Scientist: The target, a bacterial CENP-V/GFA domain-containing protein, has this sequence: MPQKYIGSCHCGAVAFETELDTASCITCNCSMCGRAGTVLSFVPENAFHLQKGADELTDYLFHKEHIHHVFCQTCGIKPFAYAKGENGETTYAVNLRCLENLDIDSLTPQKVDGKSY

The starting design, a 92-residue minibinder, has this one: DKKELLKRARSWYDLYMEYLERAMKAADKGEDPEDAMFFFIIAMAAFKQFKKLLKAAKKKGKLTKELRKLARSAEKMRRKFRRFRRKRRRRD

In silico complex, binder last:
């Protein structure tokens, strides 16, 4: 069942609320995900609320495609990424390592082989 | 409640359908493979959640005609994706 979480970067400049089910999480061996070390869950726009730090994010527009990989400009942590759908609705990829009160080591992420896609 | 189940399931279904199609289009056009892969991951995550809701609905006797219609359509898209991957199978 989805639960509410508070998440942030390390320095606290970027903070958000989300509602998600941690049982549905993944890791990916693609270049970006592998280097960032993220454990991801995906949520629709209405389940993600950026509370603080919209102006504290650096947006790495890799190849200027549709995926916004954002990082805290102060501490370098990647709290989430997002993509805009064709209908204008945003989907968020939440880095579960940034969530409060979540034992990340208790999770069994699905390992996705993005290199073989 | 059947209405809430349908609303949640439709949300995941819509995400799956959009992003699987976007993944195939991006790969077919030779766009950045990391974007195509990220679209695919979104679609996979959405499909997993959609199936979880269908299983829960079936257990509770709430597997409505509307939910079954979504399930058939999602399976049709999954077969389309399998054919897409076969065509793109690396021979190079």
């Amino acid at each position: 069942m989805p639960q509410k979480y508070i998440g942030s970067c390390h320095c606290g400049a970027v903070a958000f609320e989300t509602e998600l089910d941690t049982a549905s999480c993944i890791t990916c061996n693609c270049s970006m995900c592998g280097r960032a070390g993220t454990v991801l869950s995906f949520v629709p726009e209405n389940a993600f609320h950026l509370q603080k730090g919209a102006d504290e994010l650096t947006d790495y527009l890799f190849h200027k495609e549709h995926i916004h990989h954002v990082f805290c400009q102060t501490c370098g942590i990647k709290p989430f990424a997002y993509a805009k759908g064709e209908n204008g609705e945003t989907t968020y990829a939440v880095n579960l390592r940034c969530l409060e009160n979540l034992d990340i080591d208790s999770l069994t992420p699905q390992k996705v082989d993005g290199k073989s896609y | 409640d059947k209405k809430e189940l349908l609303k949640r399931a439709r949300s995941w279904y819509d995400l799956y359908m959009e992003y699987l199609e976007r993944a195939m289009k991006a790969a077919d056009k030779g766009e950045d493979p990391e974007d195509a892969m990220f679209f695919f991951i979104i679609a996979m995550a959405a499909f997993k959640q959609f199936k979880k809701l269908l299983k829960a609905a079936k257990k509770k006797g709430k597997l409505t005609k509307e939910l079954r219609k979504l399930a058939r359509s999602a399976e049709k898209m999954r077969r389309k994706f399998r054919r897409f991957r076969r065509k793109r199978r690396r021979r190079d």

Where do they meet?

Colleague: The binder's second helix lies across target strands bearing I26, L40, F42 and A93, bordered by target loop residues F62, I67 and Y117. Its first helix runs beside target A83 to E86. These structures and outcomes all come from prediction, with no binding measured.

Scientist: Is binding diminished in the R8G/F38H mutant?

Colleague: Yes, it is predicted to be diminished. Binder R8, in the first helix, only grazes target P2, but F38, in the second, nestles among target L40, F42, I67, H69 and A93. Polar histidine may suit that largely greasy pocket poorly, though the mutant has no reliable pose to check.

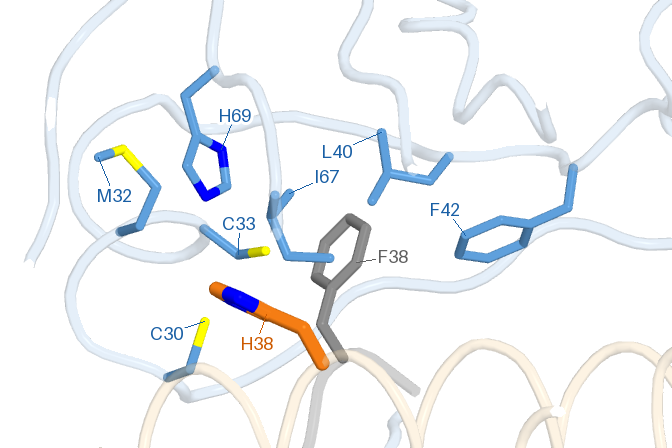
F38H near target L40, F42, I67 and H69, with the old side chain gray, the new one orange and target residues blue. Dashes in these pictures mark polar contacts in a single prediction; the text counts only contacts that most of the models share.

Scientist: Is M37A/I42A/K52G/R88F a poorer binder than the current lead, our starting design?

Colleague: Yes, a poorer one in the prediction. In the second helix, M37 covers target C28, C30 and G114, a patch alanine hardly reaches, and glycine removes K52's salt bridge to target D21. Either could matter. Binder A42 still meets target F42, while position 88, in the third helix, stays clear.

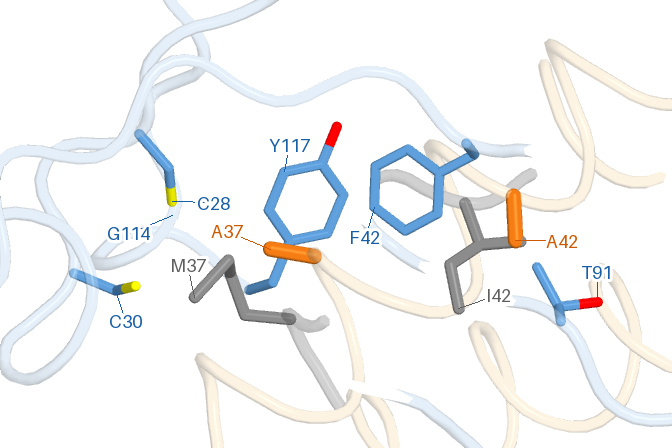
M37A and I42A with target C28, C30, F42 and G114.

Scientist: Does Y19R/F40L make it a weaker binder?

Colleague: Yes, much weaker, the model suggests, with no dependable pose. Binder Y19 rests on target A83, and binder F40 on target Y117. Both rings go at once, and arginine brings charge to a nonpolar contact, a plausible cost.

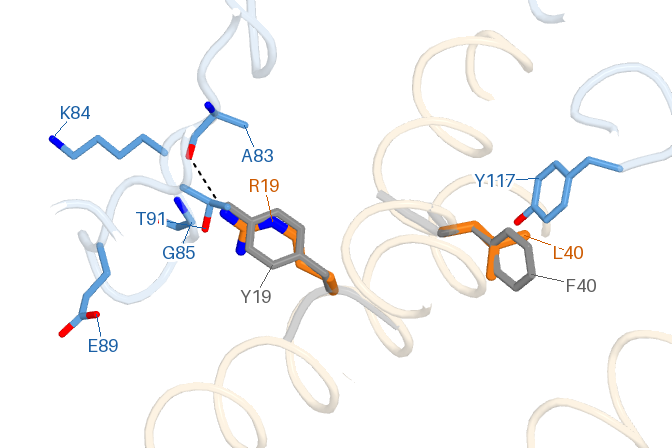
Y19R and F40L with target A83, G85 and Y117.

Scientist: Should R22K/A23G/M24R/E31L bind worse than the current lead?

Colleague: Yes, it is expected to bind worse. In the first helix, R22 hydrogen-bonds to target K84's backbone, A23's backbone bonds to target Y117, and M24 brushes that tyrosine. Binder loop residue E31 has no steady partner. Glycine may loosen the helix, but the mutant's placement is too uncertain to tell.

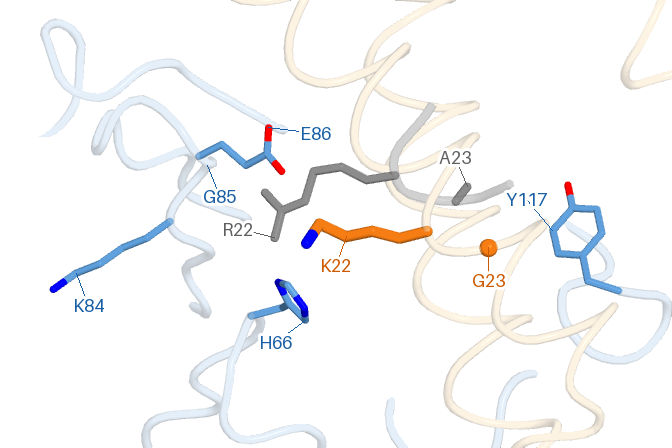
R22K and A23G with target K84, G85 and Y117.

Scientist: With D32E/E34H/D35Y/F39L, would the binder hold on more firmly?

Colleague: No, far less firmly, by prediction. Around the start of the second helix, D32 touches target F62 and H63, E34 bonds to target S31's backbone, and D35 and F39 lean on target I67. Bulky rings at 34 and 35 might crowd this corner, though no trustworthy pose emerges.

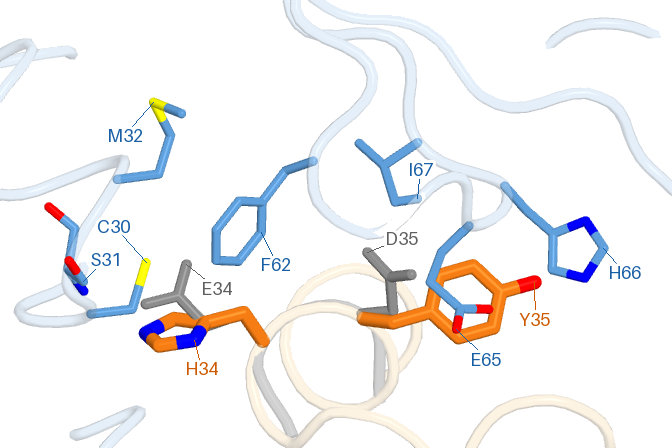
D35Y and E34H, overlaid on the earlier design's pose, with target S31, F62 and I67.

Scientist: Is binding diminished with L15S/F38I/I42M/M44Y?

Colleague: Yes, predicted binding is diminished, and the pose is unresolved. Binder L15 loses the hydrophobic side chain that meets target T91, and F38 loses its ring. Binder I42 and M44, against target F42 and V112, change shape too, so no single cause stands out.

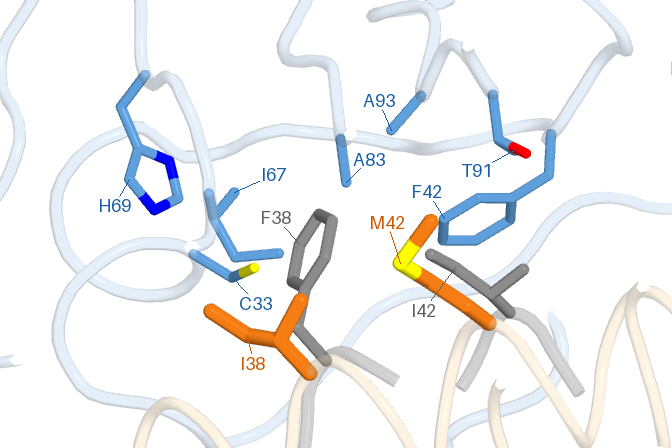
F38I and I42M with target F42, I67, H69 and A93.

Scientist: Is E4R/F40M/I41M/K48M a poorer binder than the current lead?

Colleague: No, it is predicted to be better, and becomes the lead. In the second helix, M41 keeps isoleucine's contacts with target I26, C28 and F42 and adds target C33 and L40, suggesting that a longer, flexible chain fills this hollow better. Binder M40 stays on target Y117, M48 settles against target S24, and R4 is away from the interface. The credit can't be divided.

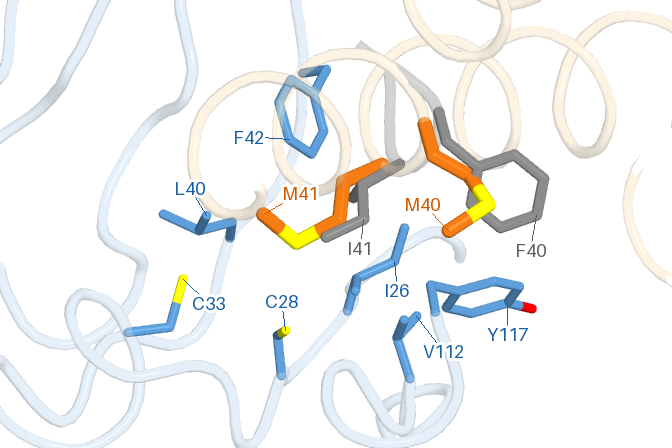
I41M and F40M with target I26, C28, C33, L40, F42 and Y117.

Scientist: Does D35Q/K52L make it a weaker binder?

Colleague: Yes, weaker in the model. Binder Q35 keeps target I67 and reaches target H63 and E65, but leucine cannot replace K52's salt bridge to target D21. Binder Q49 also loses its hydrogen bond to target S24. The extra loop contacts apparently don't compensate.

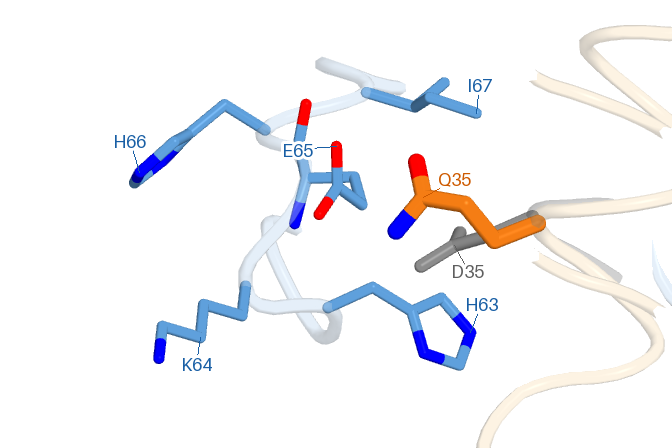
D35Q with target H63, E65 and I67.

Scientist: Should R22I/E34P/Q49A/R85N bind worse than the current lead?

Colleague: Yes, the prediction is far worse, with no settled pose. The mutations remove binder side chains that hydrogen-bond to the target: R22 to K84's backbone, E34 to the S31 and M32 backbone, and Q49 to S24. Third-helix R85, which lies against target Y117, is shortened too. The losses may well add up.

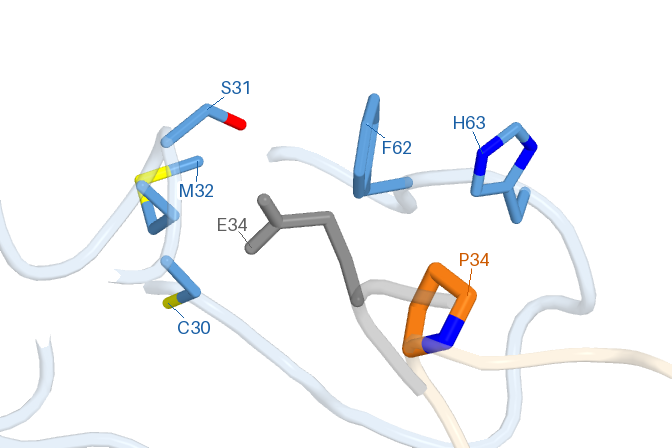
E34P with target C30, S31 and M32.

Scientist: Would E18M/F38T hold the target more firmly?

Colleague: No, less firmly, as modelled. Binder F38 spans target F42, I67, H69, A81 and A93, whereas threonine reaches only I67, probably leaving the pocket underfilled. In the first helix, M18 gives up glutamate's bond to target E86's backbone and lies against target G85 and N87.

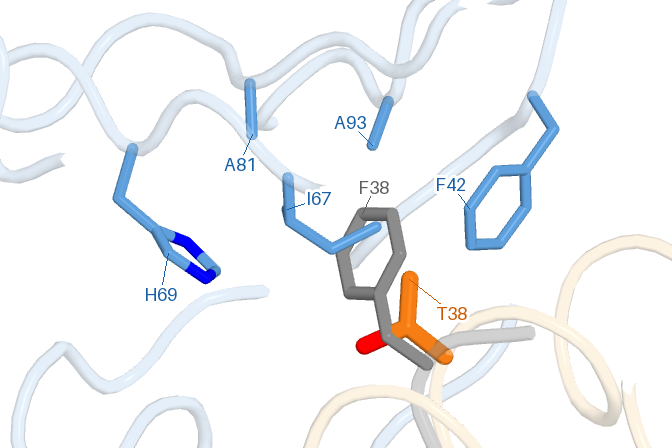
F38T with target F42, I67, H69, A81 and A93.

Scientist: Is binding diminished in the D35L/F38I mutant?

Colleague: Yes, predicted binding is greatly diminished. Binder I38 also retains only target I67, so being hydrophobic seems insufficient without the ring's reach. Binder position 35 shifts from target I67 to H63 and H66, and may share the blame.

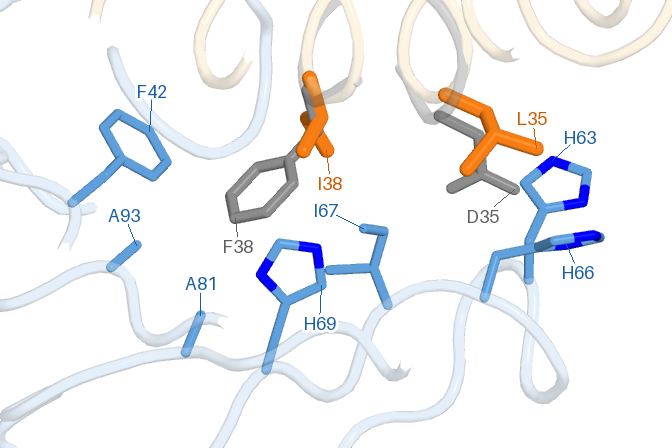
F38I and D35L with target F42, H63, H66 and I67.

Scientist: Is E34D/F39Y a poorer binder than the current lead?

Colleague: No, a better one by prediction, and it takes over as lead. The shorter D34 still bonds to target S31's backbone, and binder Y39 keeps target I67 while leaving H66. Binder F38 gains target A83. Both mutations preserve the side chain's character, but the contacts don't clearly explain the gain.

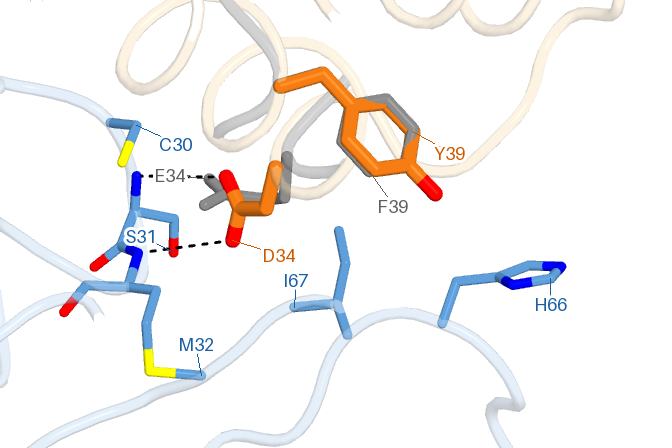
E34D and F39Y with target S31, H66 and I67.

Scientist: Does Y19W/A45V make it a weaker binder?

Colleague: No, a stronger one in the model, so both carry forward. Binder W19 spreads over target A83, K84 and G85, exchanging tyrosine's hydrogen bond to G85's backbone for one to target T91. In the second helix, V45 adds target I26 to alanine's contact with target F42. Both seem to fill spare room, and the gain comes despite binder R22 losing its bond to target K84.

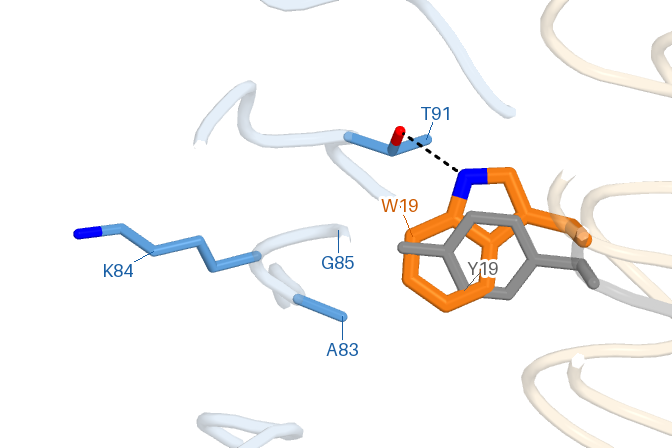
Y19W with target A83, K84, G85 and T91.

Scientist: Should E18L/D32H/I42A bind worse than the current lead?

Colleague: No, it is expected to bind better, and is the new lead. Binder L18 trades a bond to target E86's backbone for contact with target G85 and N87. Binder H32 loses aspartate's hydrogen bond to target H63 but rests against both F62 and H63. Binder A42 leaves target T91 yet keeps target F42. So I42A, also part of an earlier losing mutant, is tolerable here, though which mutation helps is unclear.

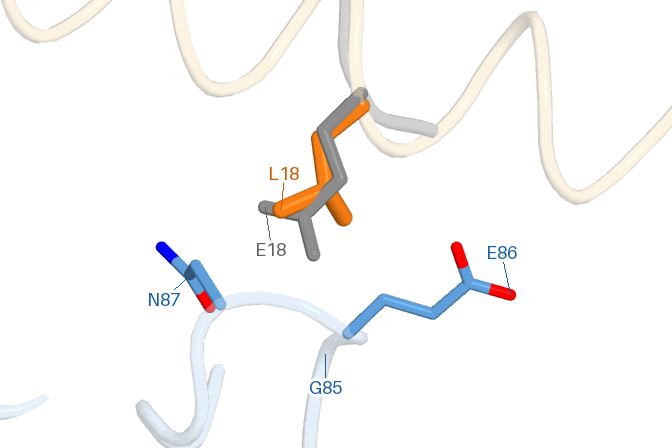
E18L with target G85, E86 and N87.

Scientist: Would R8L/A27L hold on more firmly?

Colleague: No, about as firmly as before in the prediction, so the lead stays. Both sit in the first helix, at the interface's fringe: position 8 loses its glancing contact with target P2, and L27 only skims target Y117.

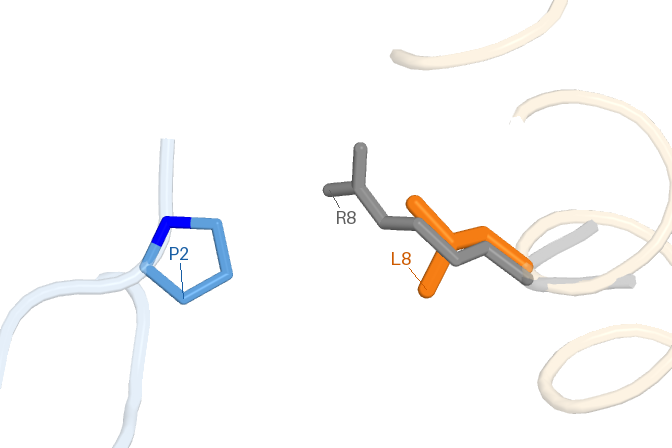
R8L with target P2.

Scientist: Is binding diminished with L18E/A27L?

Colleague: No, predicted binding is essentially undiminished, and the lead again stays. Binder E18 recovers its bond to target E86's backbone and lets go of N87, while L27 rests on target Y117. Since A27L appears in both neutral mutants, position 18 seems to accept either residue, which suggests the previous gain owes more to D32H or I42A.

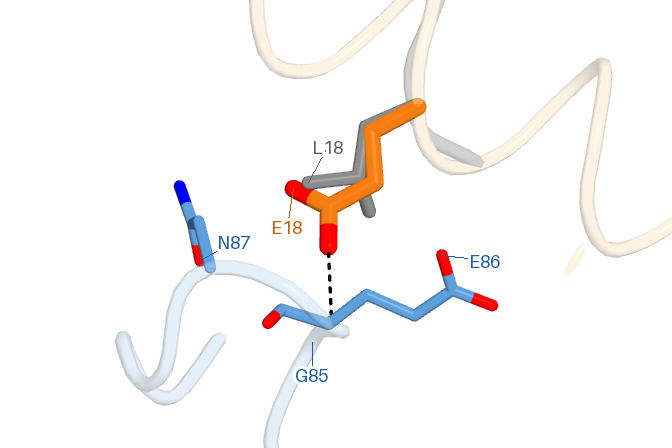
L18E with target G85, E86 and N87.

Scientist: Which design comes out best overall?

Colleague: The one carrying E4R/E18L/Y19W/D32H/E34D/F39Y/F40M/I41M/I42A/A45V/K48M. It is predicted to bind far better than the starting design, with a confidently modelled interface. Its sequence is: DKKRLLKRARSWYDLYMLWLERAMKAADKGEHPDDAMFYMMAAMVAFMQFKKLLKAAKKKGKLTKELRKLARSAEKMRRKFRRFRRKRRRRD

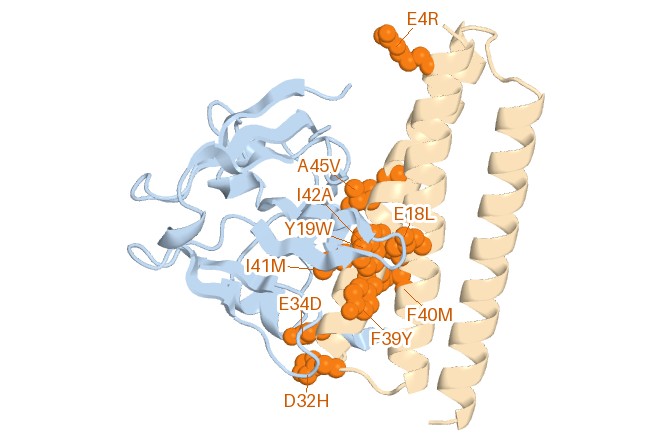
The final complex, with the target pale blue, the binder pale orange and side chains that differ from the start as orange spheres.

Scientist: What does this target want from a binder?

Colleague: The predictions favor a well-filled hydrophobic face on the binder's second helix. That means phenylalanine at 38 in the pocket by target F42, I67 and A93, methionine at 37 and 41 around target C28, and valine at 45 against target I26. Alanine suffices at 42. On the first helix, they favor tryptophan at 19, covering target A83 and bonding to T91.

At the edges, they favor aspartate at binder 34 for target S31's backbone, an aromatic at 39 against target I67, glutamine at 49 for target S24, and lysine at 52 for target D21. Positions 8, 18 and 27 look permissive.

Avoid smaller or polar replacements for binder F38, replacing D35, or removing K52's charge, since every such mutant has poorer predicted binding. The mutations all come in groups, so each single-position preference remains an inference.